# Side-chain recognition between a minibinder and a DUF192 protein

The target was a DUF192 domain-containing protein from Alkalicoccus.

Target sequence: MEQLPIRLADTFGSRFKGLMFVPEVTEALWITPCNSIHMFFMRTSIDVLFLDASQQIIAVKEEVKPWRLILPVKHAKSVVELPPGFVERNGVSPGSRVSIQKGFLHVDEA

Starting binder sequence: QSREERIERFLDRFARLVDRGRVSRREKREIVREFREFRDDDREDVRFLLRVLRMRYENPTLDELIDVLEQ

Modelled complex:
């Protein structure tokens, strides 16, 4: 899997801002708590993983466009925002589990 | 300073004030002044985002700041 730095967003400001105004997404953002997505002021599309309380991927949205909303996803407790196309390039799918390993995104098949 | 940079700076300041949990009278006046200087369409976009945030988060400082921006 492609090596990708990942940051945690757990304050109101960081959760709200997300990747707004970022022209090129070069790292993942793990937003917690979070069960929905707004794309206001986004400069690029992103891929999105919705995670349950065990960090298992329960939904994947690929290439979410700017100025869109994704309503709350049932059972989602956190979200990982990714560069566009990451999911397809790396074969990321529901059922896998997400973790951070030494500051990098890690996806384990469950 | 570009149009997007002004919006980004506004939203960064807005977020920091909400995270801090307390806003002075001077800070309220400054944020209102900056908000009123946006183009009409930018102001509408920001207002819509703030409405989404208000519905998504229960936060009294967020509510207070949004109320101040809505005359």
């Amino acid at each position: 899997m492609e090596q990708l730095p990942i940051r945690l967003a757990d304050t109101f400001g960081s959760r709200f801002k997300g990747l707004m105004f970022v022209p090129e997404v070069t790292e993942a953002l793990w937003i917690t708590p979070c069960n929905s997505i707004h794309m206001f002021f986004m400069r690029t599309s992103i891929d999105v993983l919705f995670l349950d309380a065990s960090q298992q991927i329960i939904a994947v949205k690929e290439e979410v466009k700017p100025w869109r909303l994704i309503l709350p996803v049932k059972h989602a407790k956190s979200v990982v925002e990714l560069p566009p196309g990451f999911v397809e390039r790396n074969g990321v799918s529901p059922g896998s589990r997400v973790s951070i390993q030494k500051g990098f995104l890690h996806v384990d098949e469950a | 300073q570009s149009r997007e940079e002004r919006i980004e700076r506004f939203l960064d300041r807005f977020a920091r004030l909400v995270d801090r949990g307390r806003v002075s009278r001077r800070e309220k006046r400054e944020i209102v002044r900056e908000f009123r200087e946006f183009r009409d369409d930018d102001r509408e976009d920001v207002r819509f985002l703030l409405r989404v945030l208000r519905m998504r988060y229960e936060n009294p400082t967020l509510d207070e700041l949004i109320d101040v921006l809505e005359q």

Nothing was measured in the laboratory, and every structure and effect on binding described here is a model's prediction.

## E8L

The predicted effect of E8L was negative, so the starting sequence remained the incumbent, the best design so far. In the binder's first helix, E8 had formed a salt bridge with target K17 and rested against target F21. Leucine offered a nonpolar surface for the ring but no charge for the lysine. The design could not be placed reliably on the target, leaving its actual contacts uncertain.

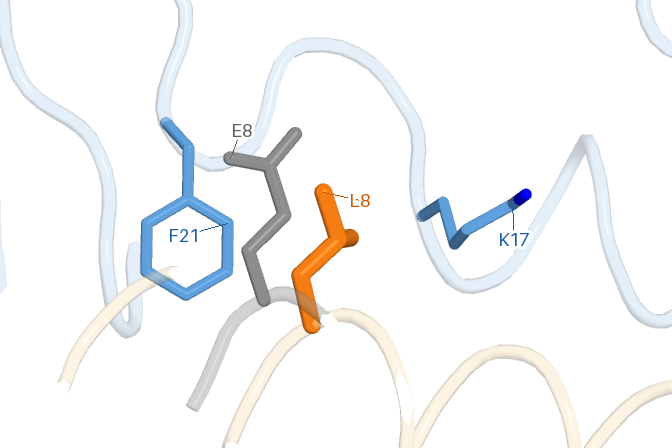
E8L is shown with target K17 and F21, with the old side chain in gray, the new one in orange and target residues in blue. The close-ups each come from a single predicted structure, whose polar contacts are dashed; the text goes by what most predictions agree on, which may be fewer bonds.

## E8I+L62E

E8I+L62E was disfavored by the calculation and was set aside. It removed the binder's charge at position 8 and introduced one in the fourth helix, where L62 had touched target F12. A carboxylate is generally a poor replacement for leucine against a nonpolar ring, but no dependable binding geometry emerged, and the two effects could not be separated.

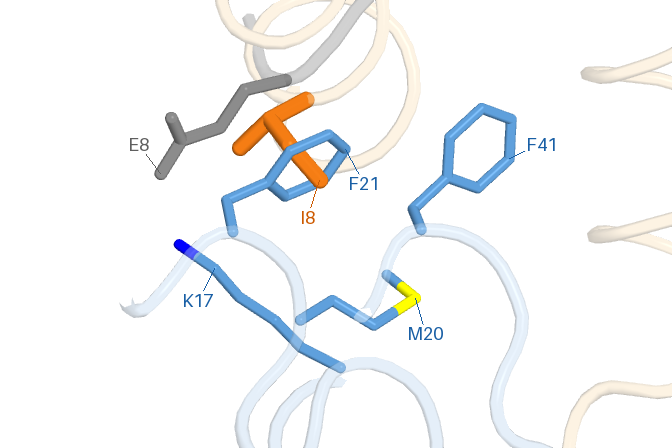
E8I is laid onto the earlier design's pose, beside target K17, M20, F21 and F41.

## F48R

With F48R, predicted affinity was higher, and this design became the incumbent. The third-helix position lay against target F40 both before and after, consistent with arginine's ability to cover a ring with its long chain and flat guanidinium group. Elsewhere, binder E4 reached target F21 and binder L49 reached target M20, while binder L62 left target F12. The benefit may have come from this wider adjustment.

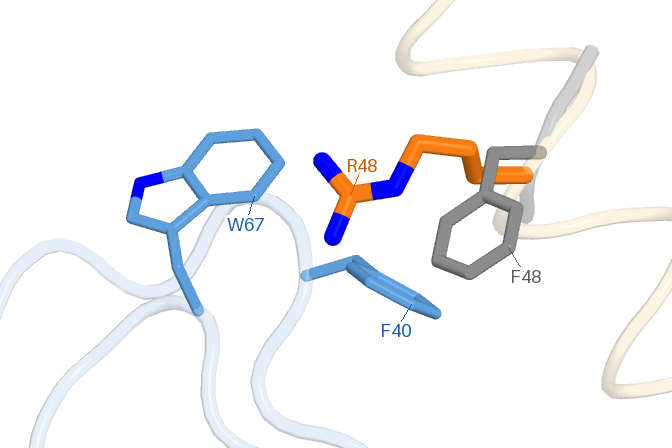
F48R is shown with target F40 and W67.

## E8M

E8M lowered predicted affinity and was not retained. In this incumbent, binder E8 touched only target F21, and methionine did the same. No salt bridge was lost, and the contacts did not explain the decline.

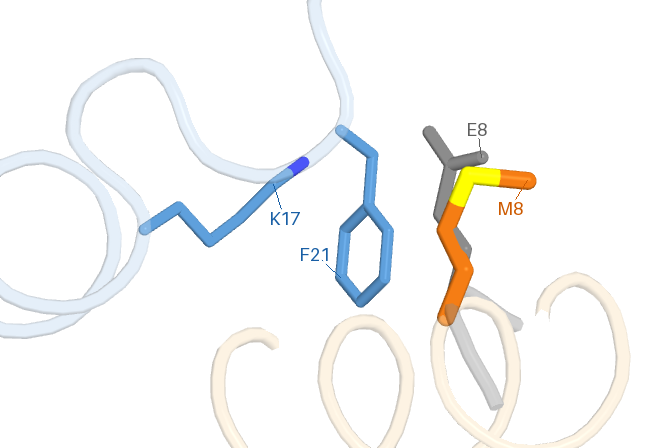
E8M appears beside target K17 and F21.

## I7L

The calculation was essentially indifferent to I7L, and the incumbent stood. Binder I7, in the first helix, had lain against target F21 and F41, whereas leucine met only F41. Binder D19 meanwhile gained a hydrogen bond to target T11, possibly offsetting the loss.

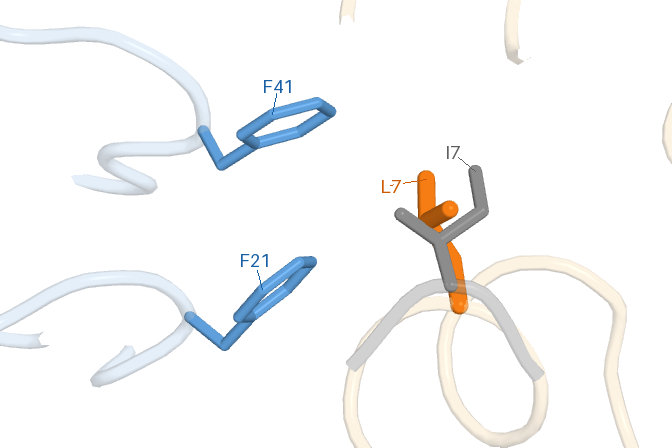
I7L is shown with target F21 and F41.

## L11F

L11F had a positive predicted effect and joined F48R in the incumbent. The first-helix leucine had contacted target F16, F21 and F41, and phenylalanine kept these partners while adding target M20. A larger aromatic side chain plausibly filled this hydrophobic patch more completely. Binder D19 also gained a hydrogen bond to target T11, although binder L49 lost touch with target F16.

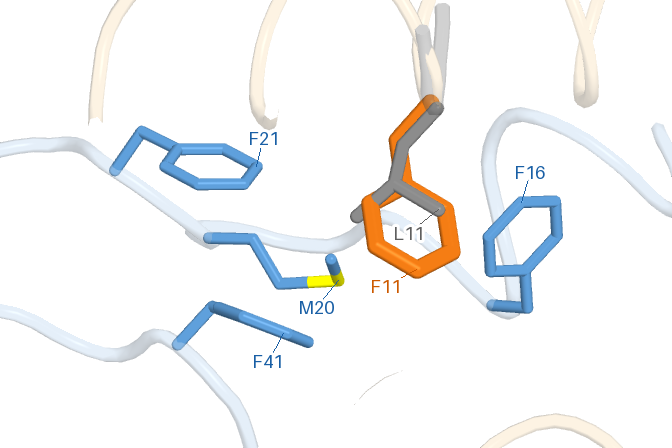
L11F appears among target F16, M20, F21 and F41.

## E4V+A15K

Predicted affinity was far lower for E4V+A15K, and neither substitution was kept. In the first helix, binder E4 had grazed target F21 and R43, while binder A15 had sat against target G13 and F16. Valine removed an acid near an arginine, and lysine put bulk and charge where a methyl group had fitted. Either could have contributed, and the modelled complex was too uncertain to say more.

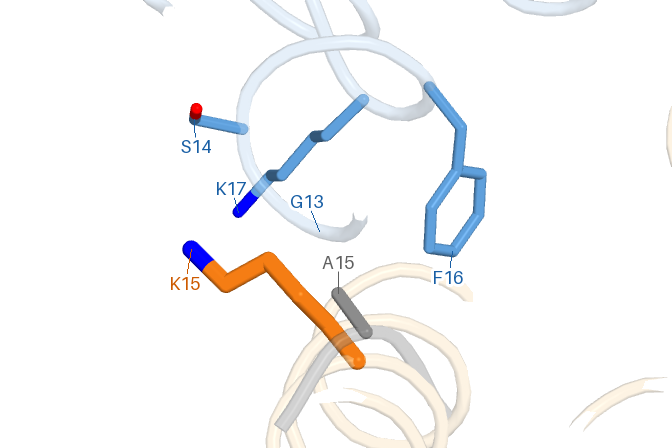
A15K is shown with target G13, S14, F16 and K17.

## E8F

The calculation strongly disfavored E8F, leaving the incumbent unchanged. Binder E8 had leaned on target F21, but the phenylalanine design yielded no trustworthy arrangement of the two proteins. An aromatic neighbor was apparently not enough to make this a site for another ring.

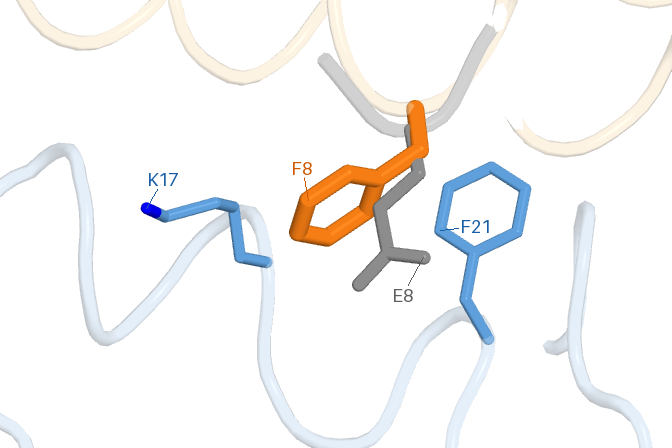
E8F appears with target K17 and F21.

## A15K+D19E

A15K+D19E had a large negative predicted effect and was discarded. Lysine preserved alanine's contacts with target G13 and F16. Farther along the first helix, binder D19 had hydrogen-bonded to target T11 and to the backbone of target F12 and G13, but glutamate kept only the G13 bond. A new salt bridge between binder E8 and target K17 did not compensate.

Aspartate suits the exposed backbone amides at the start of a helix, and an extra methylene may have displaced the carboxylate from them. However, both designs containing A15K fared very poorly, so the lysine was also suspect.

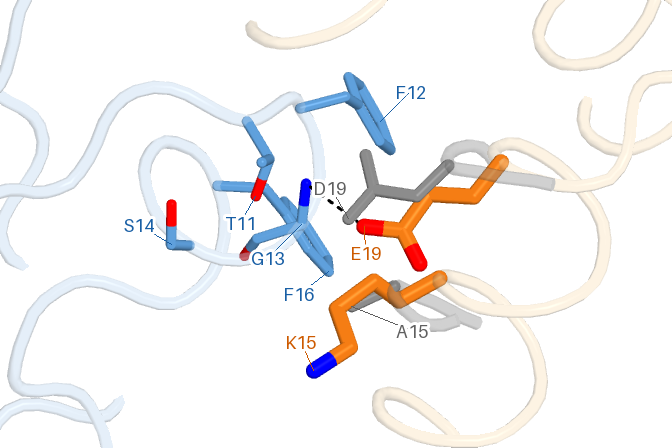
D19E and A15K are shown with target T11, F12, G13, S14 and F16.

## R39S

R39S left predicted affinity about the same and was not adopted. Neither side chain at this binder loop position made a lasting contact with the target, which fitted the neutral result. At the interface, binder E8 gained a salt bridge to target K17, and binder D19 lost its bond to target T11.

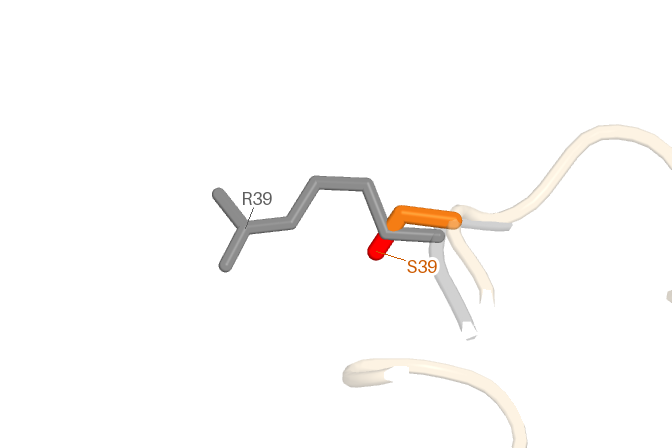
R39S is shown with no target residue near enough to be drawn.

## E4D

The predicted effect of E4D was roughly neutral, so the incumbent kept its glutamate. Binder E4 had only brushed target F21 and R43, whereas aspartate formed a salt bridge with R43. Binder E8 also paired with target K17. These ion pairs brought no clear advantage, perhaps because the charges had to shed water to form them.

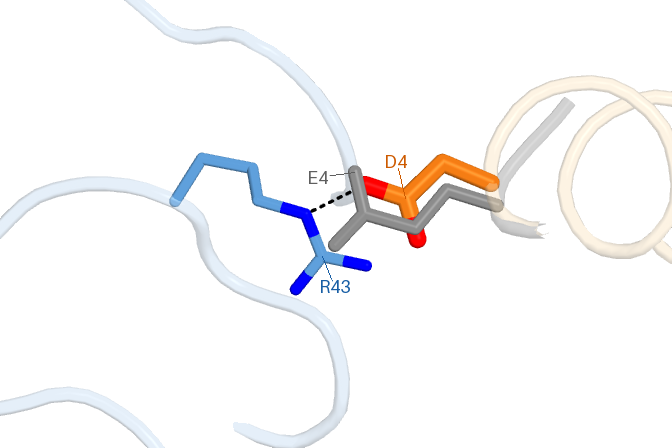
E4D appears beside target R43.

## R56L

R56L was favored by the calculation and was carried forward. In the third helix, arginine had both touched and hydrogen-bonded to target S36. Leucine gave up the bond, stayed against S36 and reached target P72, whose nonpolar ring may have made a compact hydrocarbon the better match. Binder E8 gained the salt bridge to target K17, while binder F11 lost contact with target F21.

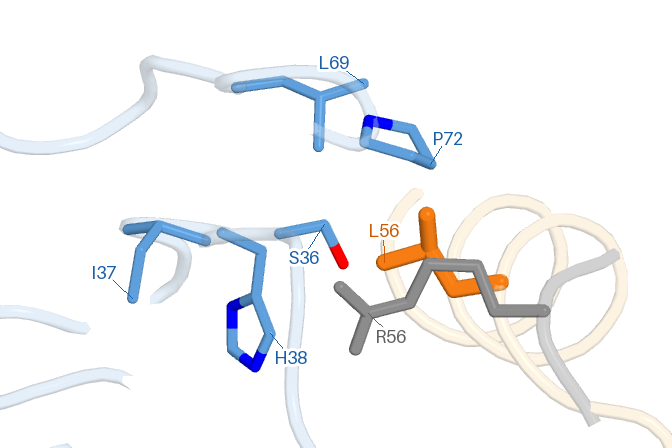
R56L is shown with target S36, I37, H38, L69 and P72.

## E4D+V46A

For E4D+V46A, predicted affinity was much lower, and the incumbent held. Binder position 4 bridged to target R43 with either acid. In the third helix, binder V46 had lightly touched target F41, but alanine had no persistent partner, and neighboring binder D45 also lost F41. Because E4D alone had been neutral in an earlier background, V46A was the likelier cause. Valine may have supported the local packing more than its marginal contact suggested.

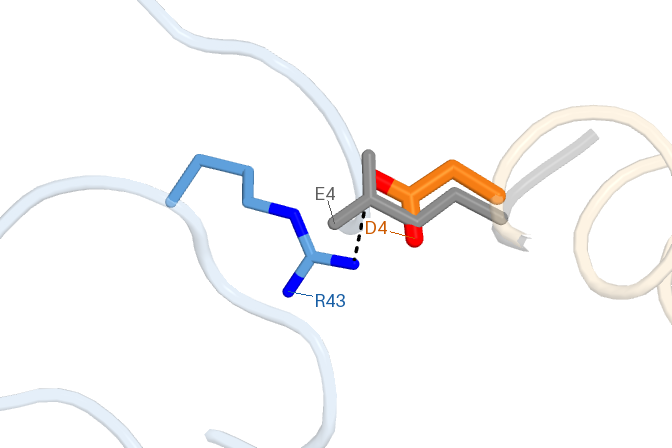
E4D is shown with target R43.

## D45E

D45E gave a negative predicted effect and was dropped. Either acid at this third-helix position lay against target F41 and W67, but in the glutamate design binder L56 no longer met target S36. The longer side chain may have altered how the helix sat, even though charge was conserved.

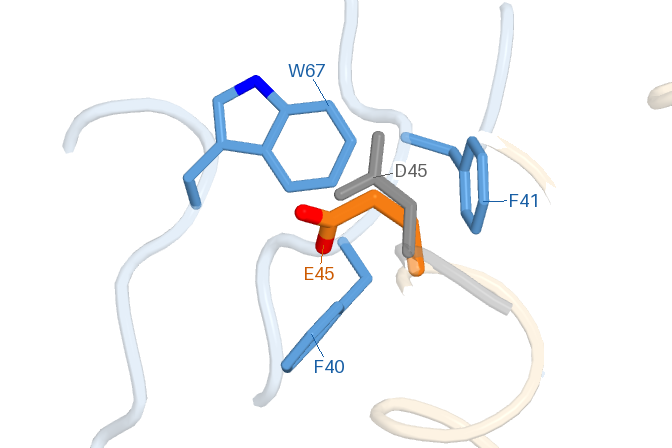
D45E appears with target F40, F41 and W67.

## I7L+L53T

I7L+L53T raised predicted affinity, and both substitutions entered the incumbent. This time leucine at binder position 7 retained both target F21 and F41. In the third helix, binder L53 had contacted target F16, and the smaller threonine touched target F12 as well. Binder F11 regained target F21, binder D19 settled against target F12, and binder A15 exchanged target F16 for K17, which lost its salt bridge to binder E8.

The earlier neutrality of I7L hinted at a role for L53T. That comparison preceded L11F and R56L, however, so the gain could be assigned only to the pair.

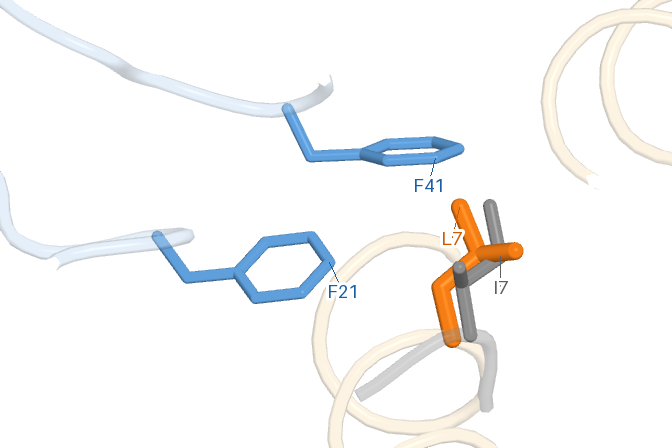
I7L appears beside target F21 and F41.

## L62A

The calculation favored L62A, making this design the incumbent. Alanine preserved the fourth helix's contact with target F12, which also gained binder F14 and N59 as neighbors, while binder Y57 reached target F16. Trimming the side chain plausibly let more of the binder close around these rings.

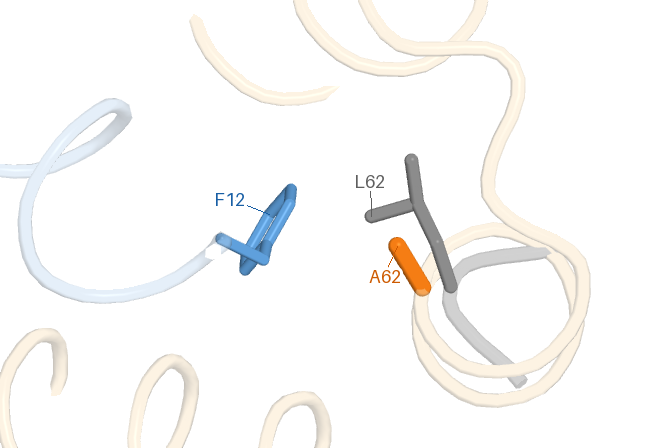
L62A is shown with target F12.

## E8M+M55Y

The predicted effect of E8M+M55Y was strongly negative, and the pair was rejected. Methionine at binder position 8 kept the contact with target F21. In the third helix, binder M55 had skimmed target L69 and L71, whereas tyrosine found no stable partner. Binder L50 gained target F16 and binder Y57 bonded to the backbone of target R15, but binder N59 and A62 both lost target F12. Looser packing around that ring may have mattered. Since E8M alone had already been disfavored, the decline could not be attributed solely to M55Y.

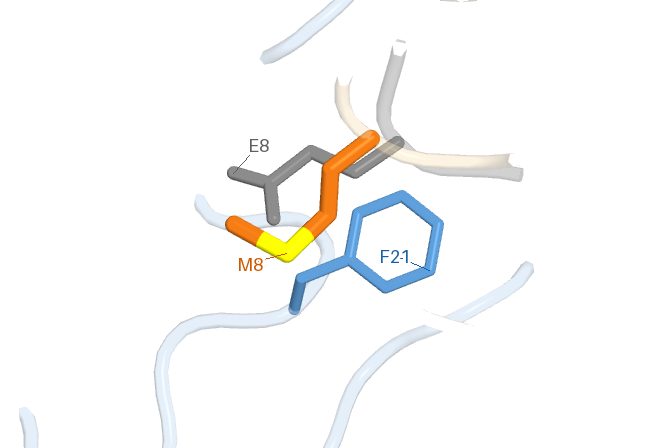
E8M appears beside target F21.

## I7L+L11F+F48R+L53T+R56L+L62A

The best design overall was the incumbent established by L62A. It carried these six substitutions, had a confidently modelled interface and was strongly favored over the start by the calculation.

Final binder sequence: QSREERLERFFDRFARLVDRGRVSRREKREIVREFREFRDDDREDVRRLLRVTRMLYENPTADELIDVLEQ

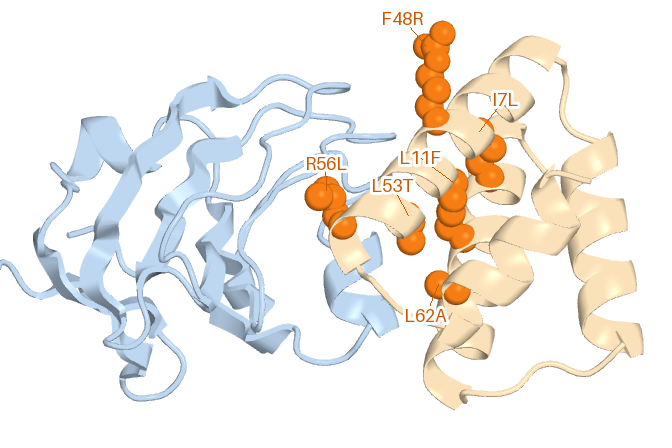
The whole final complex is shown with the target in pale blue, the binder in pale orange and side chains that differ from the start as orange spheres.

## What the predictions favored

The predictions favored close coverage of the target's phenylalanines. Binder L7, F11 and L49 together covered target F16, M20, F21, F40 and F41, with an aromatic ring preferred at position 11. Target F12 was surrounded by binder F14, V18, D19, T53, Y57, N59 and A62. Here smaller side chains were favored: alanine at 62 and, in combination with L7, threonine at 53. Arginine suited binder position 48 beside target F40, and leucine suited position 56 beside target P72.

Binder acids completed the modelled interface. D19 hydrogen-bonded to the target backbone at F12 and G13, D12 paired with target K17, and either acid at position 4 could pair with target R43. Aspartate was preferred to glutamate at binder position 45.

The predictions argued most consistently against hydrophobic replacements for binder E8, whether or not its salt bridge was present. Evidence from paired substitutions, and therefore less certain, also counseled keeping binder A15 small, D19 short and V46 intact, and avoiding valine at 4, tyrosine at 55 and glutamate at 62.